The target is a phage gp6-like head-tail connector protein from Sphingomonas. Its site comprises the N-terminal loop, the helix that follows it, and neighboring loop and helical segments, which together mix small hydrophobic side chains with charged ones.

Target sequence: MAAGDGTVLTLAAARAHLRVSASTPDEAIADVLLAAEERIESFLGRPLVGDAGWTDADAVPRLVAHCVKLALTDFYVNREAPELTDDQLRPMIGRHMVLSVG

The binder is a nanobody (VHH) with this starting sequence: EVQLLESGGGEVQPGGSLRLSCAASGFTDSLYVSHWYRQAPGKQREWVSTILSDGDTDYASSVKGRFTISRDNAKNTLYLQMSSLRAEDTAVYYCAKHDDDDDDGRFPQYWGQGTLVTVKP

Predicted complex (target, then binder):
């Protein structure tokens, strides 16, 4: 795992998805990517990768990874007022939620 | 057997140029989505450049305008043309490639052994 990577998406993939210019600092994209992954983890109630999550990035369901990309775009475009809601996420990845909360 | 082998590293003066090569063998597809990464001694590995399946390229801010990624599908080879080299470019350079032709954001599954670039005064 290289500097600026998320646990599911690489920095390179995040930059490609957002179509950022090369003048955009890598750290800025890395911060937004981390926030996007945390947004999806918060919805699911579980980490994406690790002991309590999926085994590795390849084991993460494609729809979950897609939602990370949606959150990435949302945070990048709408940084002051993100628009992605739990109601939008639920039909796509709600089956993966941990429903009990401690 | 799938292999990536980097070459072209060496010592160079600041402001100099080098061309790195990454020969790929054993893949069923060409170098669709491929990357260069680098790791300086004692530092975390960092992304350098990507070439996508459609030929679009992207670069880390630290190398934009100085490095050019390209590929030659007939030779199954990935290149990194480096110019205006600086001391901070000293690192082991790795090529990396995905298992398939889709860019789904997954981590590269195949890595070369690396080639050392040293920029000395």
């Amino acid at each position: 795992m290289a500097a600026g990577d998320g646990t599911v998406l690489t920095l390179a993939a995040a930059r490609a998805h957002l179509r950022v210019s090369a003048s955009t600092p890598d750290e800025a994209i890395a911060d937004v990517l981390l926030a996007a992954e945390e947004r999806i983890e918060s919805f699911l109630g579980r980490p994406l990768v690790g002991d309590a999550g999926w085994t590795d990035a390849d084991a993460v369901p494609r729809l979950v990874a897609h939602c990370v990309k949606l959150a990435l775009t949302d945070f990048y475009v709408n940084r002051e007022a993100p628009e992605l809601t739990d109601d939008q996420l639920r039909p796509m990845i709600g089956r993966h939620m941990v429903l009990s909360v401690g | 057997e799938v292999q990536l082998l980097e070459s072209g590293g060496g010592e160079v003066q600041p402001g100099g140029s080098l061309r790195l090569s990454c020969a790929a063998s054993g893949f069923t597809d060409s170098l669709y989505v491929s990357h260069w990464y680098r790791q300086a001694p004692g530092k975390q590995r960092e992304w350098v450049s990507t070439i996508l399946s459609d030929g679009d390229t992207d670069y880390a801010s630290s190398v934009k305008g100085r490095f050019t990624i390209s590929r030659d599908n007939a030779k199954n080879t990935l290149y990194l043309q480096m110019s205006s080299l600086r001391a901070e470019d000293t690192a082991v350079y790795y090529c990396a490639k995905h298992d398939d032709d889709d860019d789904d954001g997954r981590f590269p599954q195949y890595w070369g052994q690396g080639t050392l670039v040293t920029v000395k005064p």

Residues are numbered sequentially along each chain, not by an antibody scheme. All structures and outcomes are computed predictions, and none has been measured.

In the starting design, binder framework residues Y37, Q44 and R45 meet the target's N-terminus, while W47 rests against target A12 and R15. CDR2 forms salt bridges with target R15 and R19, and CDR3 reaches the N-terminal loop, R62 and K69. Each candidate is made from and compared with the working design, the best so far.

Candidate 1 is D56W+D58E+D103Q. Binder D56 and D58 pair with target R19 and R15, respectively, whereas D103 has no stable partner. It seems from the prediction that this variant binds far less strongly than the working design. No reliable pose emerges. Disturbing the CDR2 salt bridges is a plausible cause, but the mutations cannot be separated.

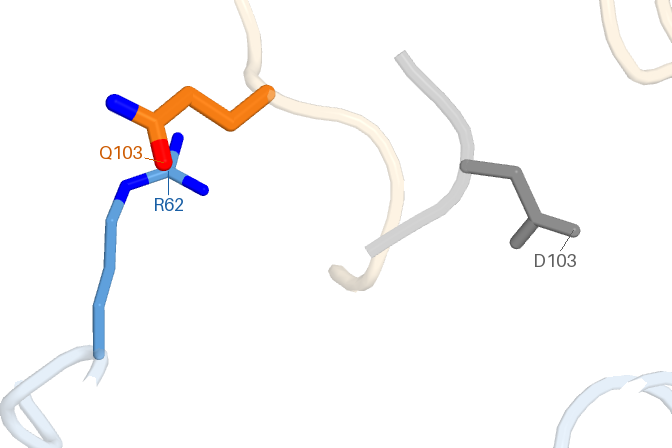
D103Q overlaid on the earlier pose near target R62, with the old side chain gray, the new one orange and the target blue. Each close-up shows one of several predicted models, with close polar atoms joined by dashes; a bond that most other predictions lack is treated as absent in the text.

Candidate 2 places H35Y in CDR1, where the histidine only grazes target A12. With H35Y in place, predicted binding falls sharply. The binder cannot be positioned with confidence, perhaps because the larger tyrosine lacks room beside the helix.

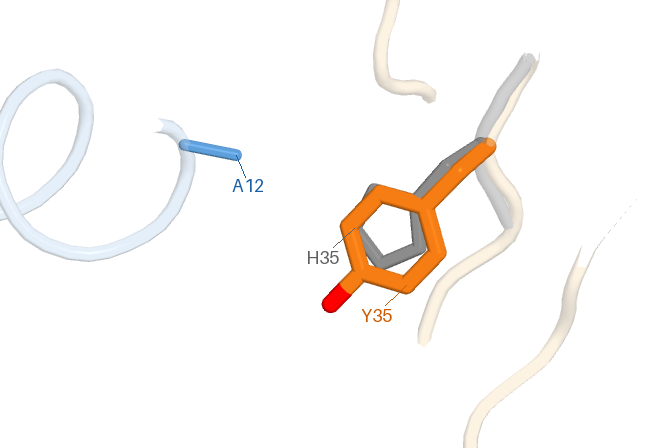
H35Y overlaid on the earlier pose beside target A12.

Candidate 3, G105S, alters a CDR3 glycine in faint contact with target V8, L9, T10, A13 and K69. In the model, G105S strongly disfavors binding to the target. The pose becomes uncertain. Glycine fits tight spaces and permits unusual backbone angles, and either property may matter here.

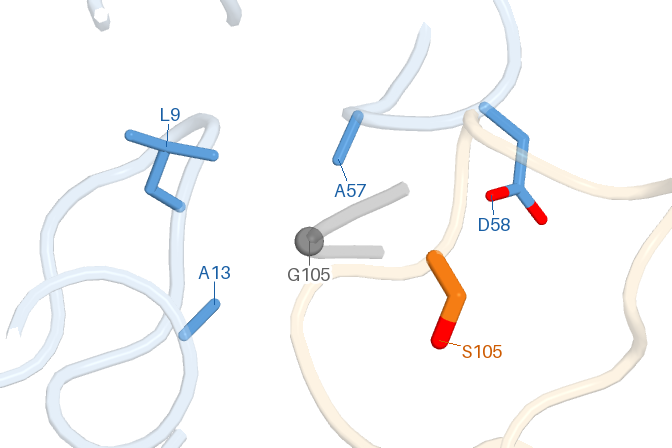
G105S overlaid on the earlier pose among target L9, A13, A57 and D58.

Candidate 4, D104S, replaces an aspartate that forms a salt bridge with target R62 and a backbone hydrogen bond to K69. The variant seems, by prediction, to bind less strongly than the working design. S104 holds no lasting contact, suggesting that an acidic partner for R62 is useful.

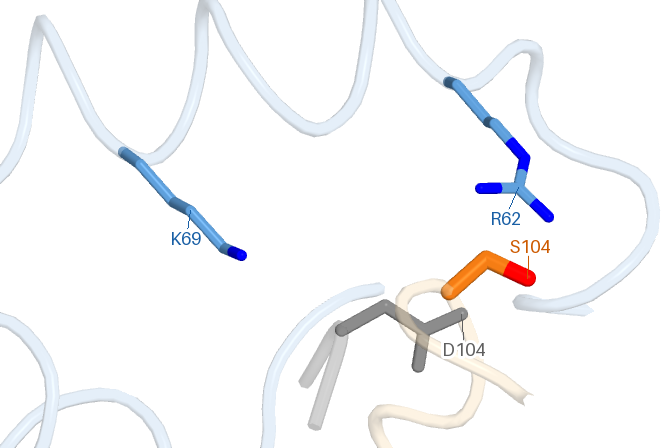
D104S with target R62 and K69.

Candidate 5, R106N, replaces an arginine lying close to the like-charged target R62. With R106N in place, computed binding stays about level. N106 brushes target V8, T10 and D58, so removing the nearby positive charge apparently offers little net benefit.

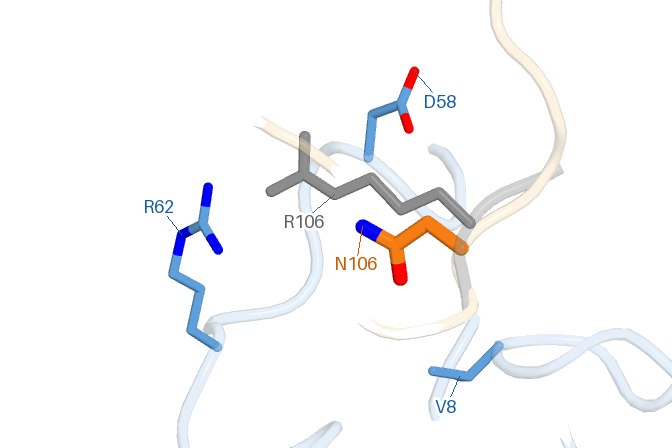
R106N with target V8, D58 and R62.

Candidate 6 is D58Y+F107W+P108R. Binder D58 pairs with target R15, F107 nestles among target M1, D5, T7, V8, T10 and A57, and P108 skims T10. Together, these mutations are predicted to disfavor binding heavily. No dependable complex results. A lost charge pair, a bulkier ring or the removal of proline's backbone constraint could each contribute.

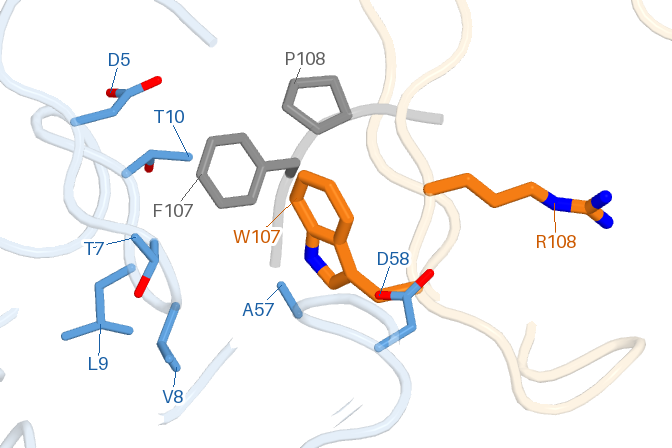
F107W+P108R overlaid on the earlier pose near target D5, T7, V8, T10 and A57.

Candidate 7, R106Q, exchanges the arginine near target R62 for a neutral amide. The modelled variant appears to bind about as strongly as the working design. Q106 makes only glancing contact with target T10, probably too little to matter.

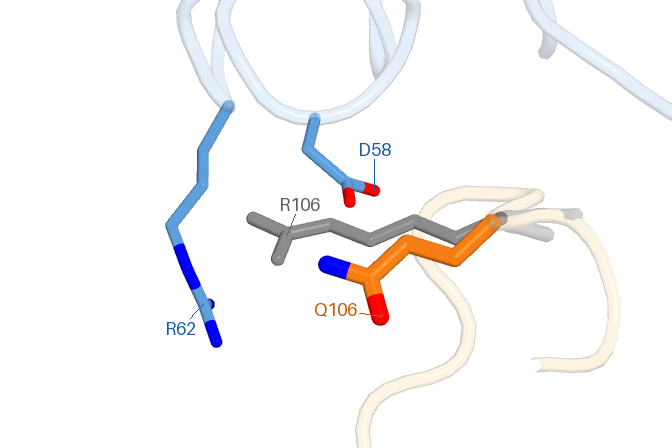
R106Q with target D58 and R62.

Candidate 8, R106M, substitutes a flexible hydrophobic side chain for the same arginine. With methionine in place, predicted binding is essentially unchanged. M106 only skirts target T10 and D58, implying that hydrophobicity alone does not secure packing from this position.

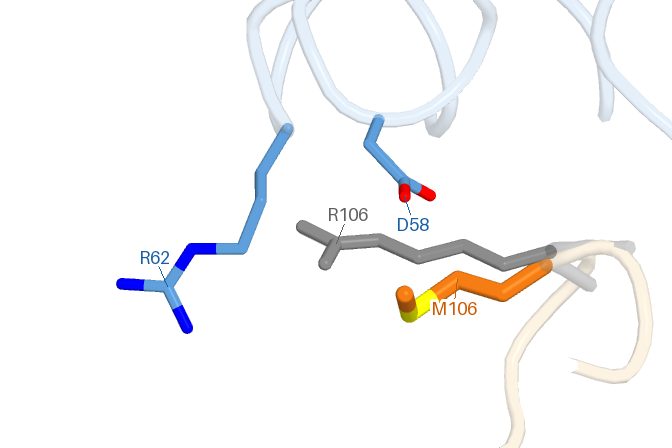
R106M with target D58 and R62.

Candidate 9, D58L+D104E+F107W, changes the binder's partners for target R15 and R62 and the phenylalanine on the target's N-terminal loop. The combination strongly disfavors binding in the model. Its placement is unresolved. Leucine cannot keep the R15 salt bridge, although the larger side chains in CDR3 may also interfere.

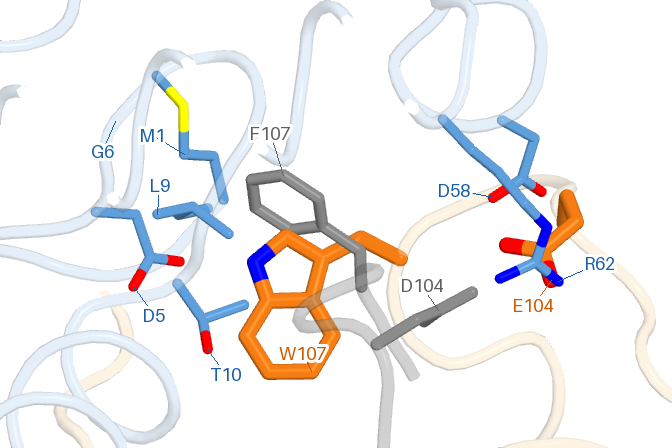
D104E+F107W overlaid on the earlier pose near target M1, D5, L9, T10 and R62.

Candidate 10, D58S, changes only the binder aspartate paired with target R15. It seems from the computation that the variant binds less strongly than the working design. S58 has no persistent contact, and a new hydrogen bond from binder S61 to target D26 apparently does not make up for the salt bridge.

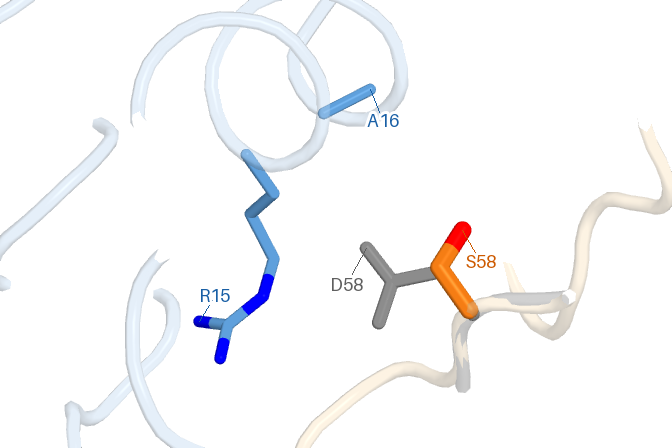
Binder D58S with target R15 and A16.

Candidate 11 is D56S+Y59W+G105A. Binder D56 pairs with target R19, Y59 lightly touches target R15 and A22, and G105 lies by the N-terminal loop. With these mutations in place, expected binding drops steeply. There is no trustworthy pose, so the contacts cannot show whether the missing charge or the added bulk is responsible.

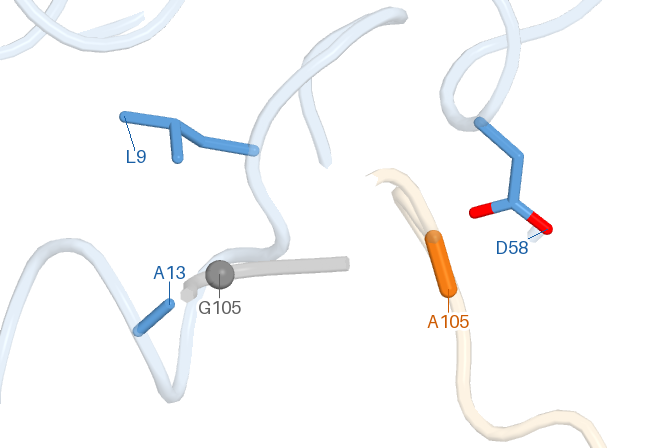
G105A overlaid on the earlier pose near target L9, A13 and D58.

Candidate 12, D104R+G105A+R106W, rewrites a stretch of CDR3 in which D104 engages target R62 and K69, G105 grazes the N-terminal loop, and R106 sits near R62. These mutations are predicted to favor binding, and the candidate becomes the working design.

W106 now covers target A12, A13 and A16, while A105 presses against target L9 and hydrogen-bonds through its backbone to T10, including the T10 backbone. R104 brings a like charge near target R62, but binder D103 takes over that salt bridge. In the framework, Q44 gains a hydrogen bond to the backbone of target M1, and R45 loses its packing against A2. The alanines offer a shallow, nonpolar helix face that plausibly suits a broad indole ring, although no single mutation can be credited.

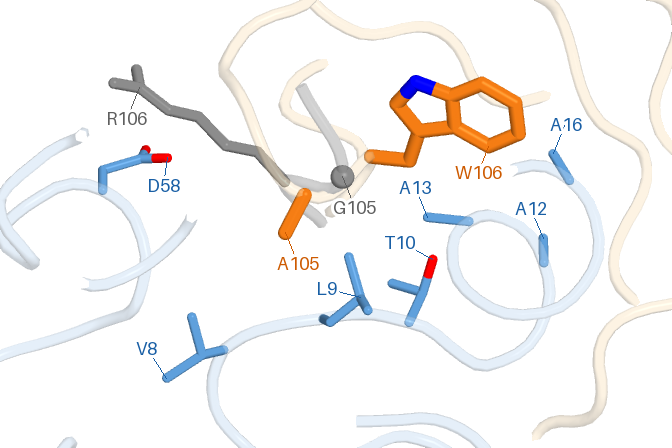
G105A+R106W with target L9, T10, A12, A13 and A16.

Candidate 13, W106I, replaces the tryptophan lying across target A12, A13 and A16. The variant appears in the model to bind far less strongly than the new working design. No convincing pose is found. A shorter, branched side chain probably cannot span the alanine patch as the ring does.

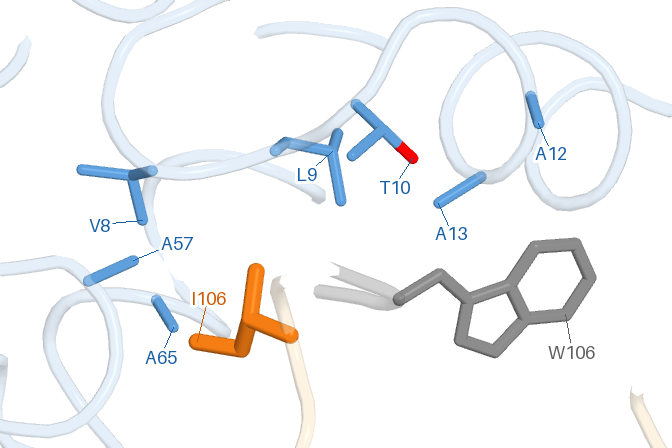
W106I overlaid on the earlier pose near target L9, T10, A12, A13 and A65.

Candidate 14, A105S, adds a hydroxyl to the residue that contacts target L9 and bonds to T10. With A105S in place, modelled binding falls markedly. The complex is poorly defined, as it is with G105S, suggesting that a polar side chain fits badly so near the target's leucine and backbone.

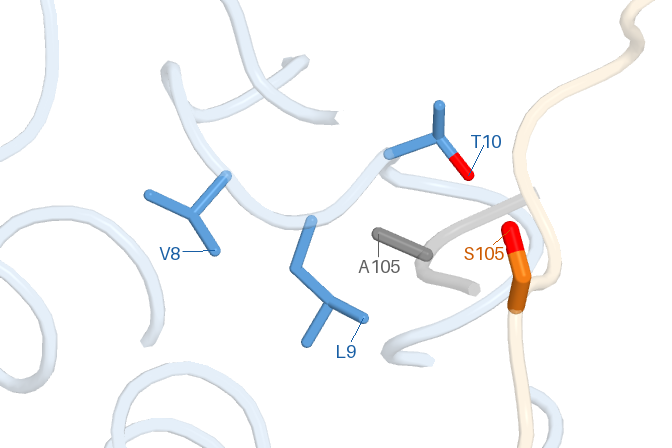
A105S overlaid on the earlier pose beside target V8, L9 and T10.

Candidate 15 is R104E+W106R+F107W. Binder R104 lies near target R62, W106 covers the alanine patch, and F107 contacts target T7 through T10 and A57. This set is computed to disfavor binding strongly.

E104 pairs with target K69, and W107 lies against target M1, D5, V8, T10 and A57. R106 contacts target L9 and A65 and hydrogen-bonds to the backbones of T10 and V60. However, the alanine patch loses its ring, D103 loses its salt bridge, and A105 loses its L9 packing and its backbone pairing with T10. These losses presumably outweigh the new contacts.

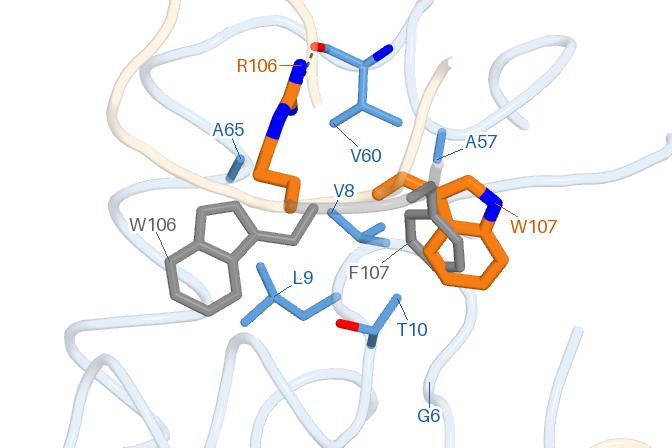
W106R+F107W with target V8, L9, T10, A57, V60 and A65.

Candidate 16, T50E+D58E+Y59M, lies in CDR2, where T50 grazes target A12, D58 pairs with target R15, and Y59 brushes that same arginine. The prediction suggests that this variant binds much less strongly than the working design. Its pose is indeterminate. E50 may put a charge against a nonpolar surface, and E58 may be too long to preserve the salt bridge.

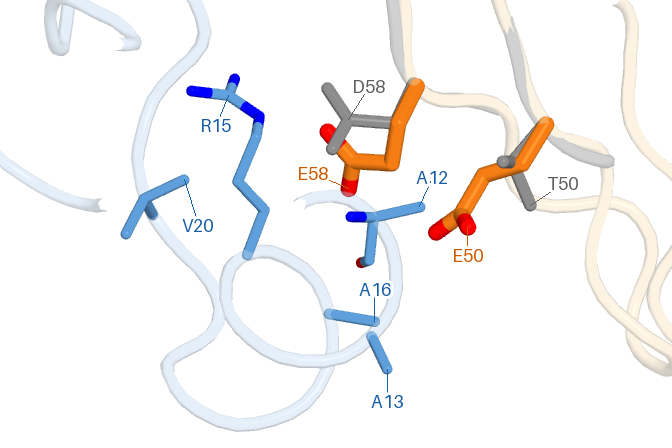
T50E+D58E overlaid on the earlier pose near target A12, A13, R15, A16 and V20.

Candidate 17 is Y59V+A105F+F107L. Binder Y59 is at the fringe of target R15, A105 adjoins target L9 and T10, and F107 rests on the N-terminal loop and A57. With these mutations in place, predicted binding declines greatly. No clear arrangement emerges. Crowding at position 105 and loss of the ring at 107 are both possible causes.

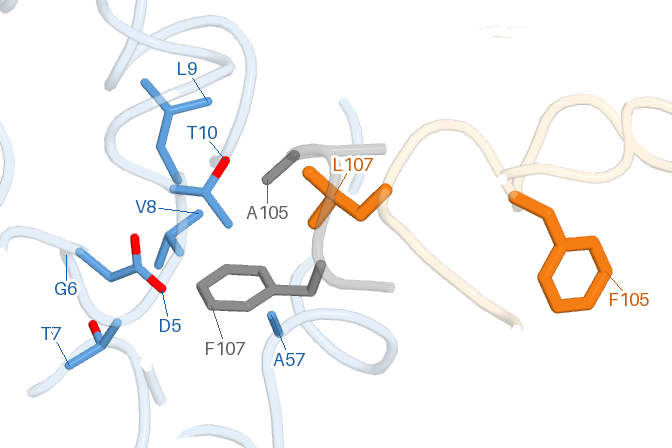
A105F+F107L overlaid on the earlier pose near target T7, V8, L9, T10 and A57.

Candidate 18, A105G, removes the methyl group that contacts target L9 from a residue whose backbone bonds to T10. A105G is predicted to favor binding and is carried into the working design. G105 keeps the hydrogen bonds but gives up the L9 packing, so contacts alone do not explain the gain. Glycine may let the loop pair with T10 under less strain.

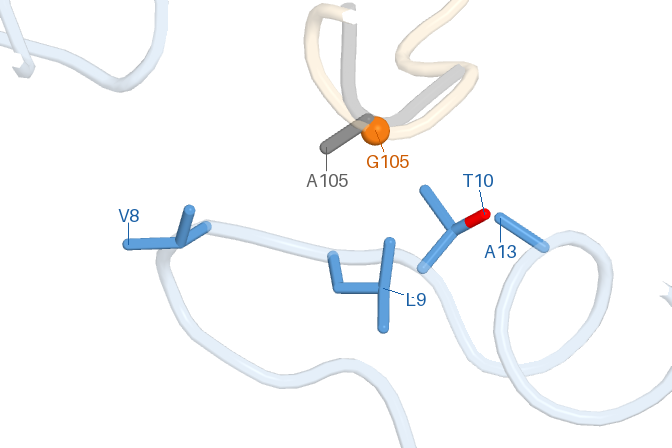
A105G with target V8, L9, T10 and A13.

Candidate 18 is the best design overall, with a confidently modelled interface and stronger predicted binding than the start. Because glycine returns at position 105, its net change is D104R+R106W, and the alanine of candidate 12 is not needed for the improvement.

Final sequence: EVQLLESGGGEVQPGGSLRLSCAASGFTDSLYVSHWYRQAPGKQREWVSTILSDGDTDYASSVKGRFTISRDNAKNTLYLQMSSLRAEDTAVYYCAKHDDDDDRGWFPQYWGQGTLVTVKP

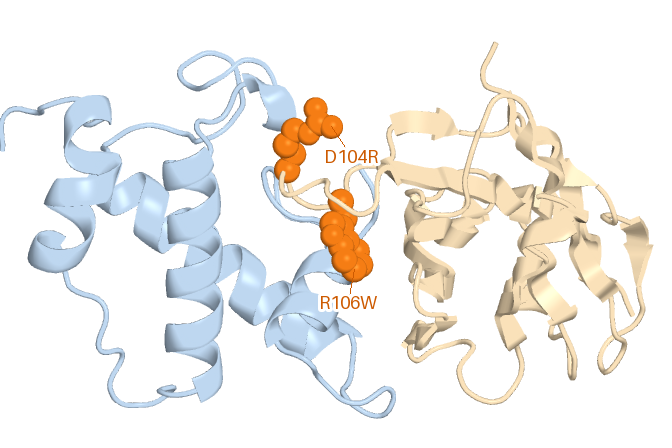
The final complex, with the target pale blue, the binder pale orange and the D104R+R106W side chains as orange spheres.

For this target, the predictions favor a CDR3 that combines aromatic packing with close backbone pairing. Binder W106 covers target A12, A13 and A16, and isoleucine is a poor substitute. Binder F107 lies on target T7 through T10 and A57; every candidate replacing it fares badly, though always alongside other mutations. Position 105 does best as glycine, hydrogen-bonded to target T10, with alanine less favorable and serine strongly disfavored.

Around this core, the predictions favor complementary charges: binder D58 with target R15, binder D103 with target R62, and, in the final model, binder R104 with target D58. The framework completes the interface, with Y37, Q44 and R45 at the target's N-terminus, W47 on target A12 and R15, S61 at target D26 and K64 on target A22. The changes to avoid, according to the predictions, are leaving target R15 or R62 without an acidic partner, putting tyrosine at binder position 35, adding a side chain at 105, and removing the broad ring at 106.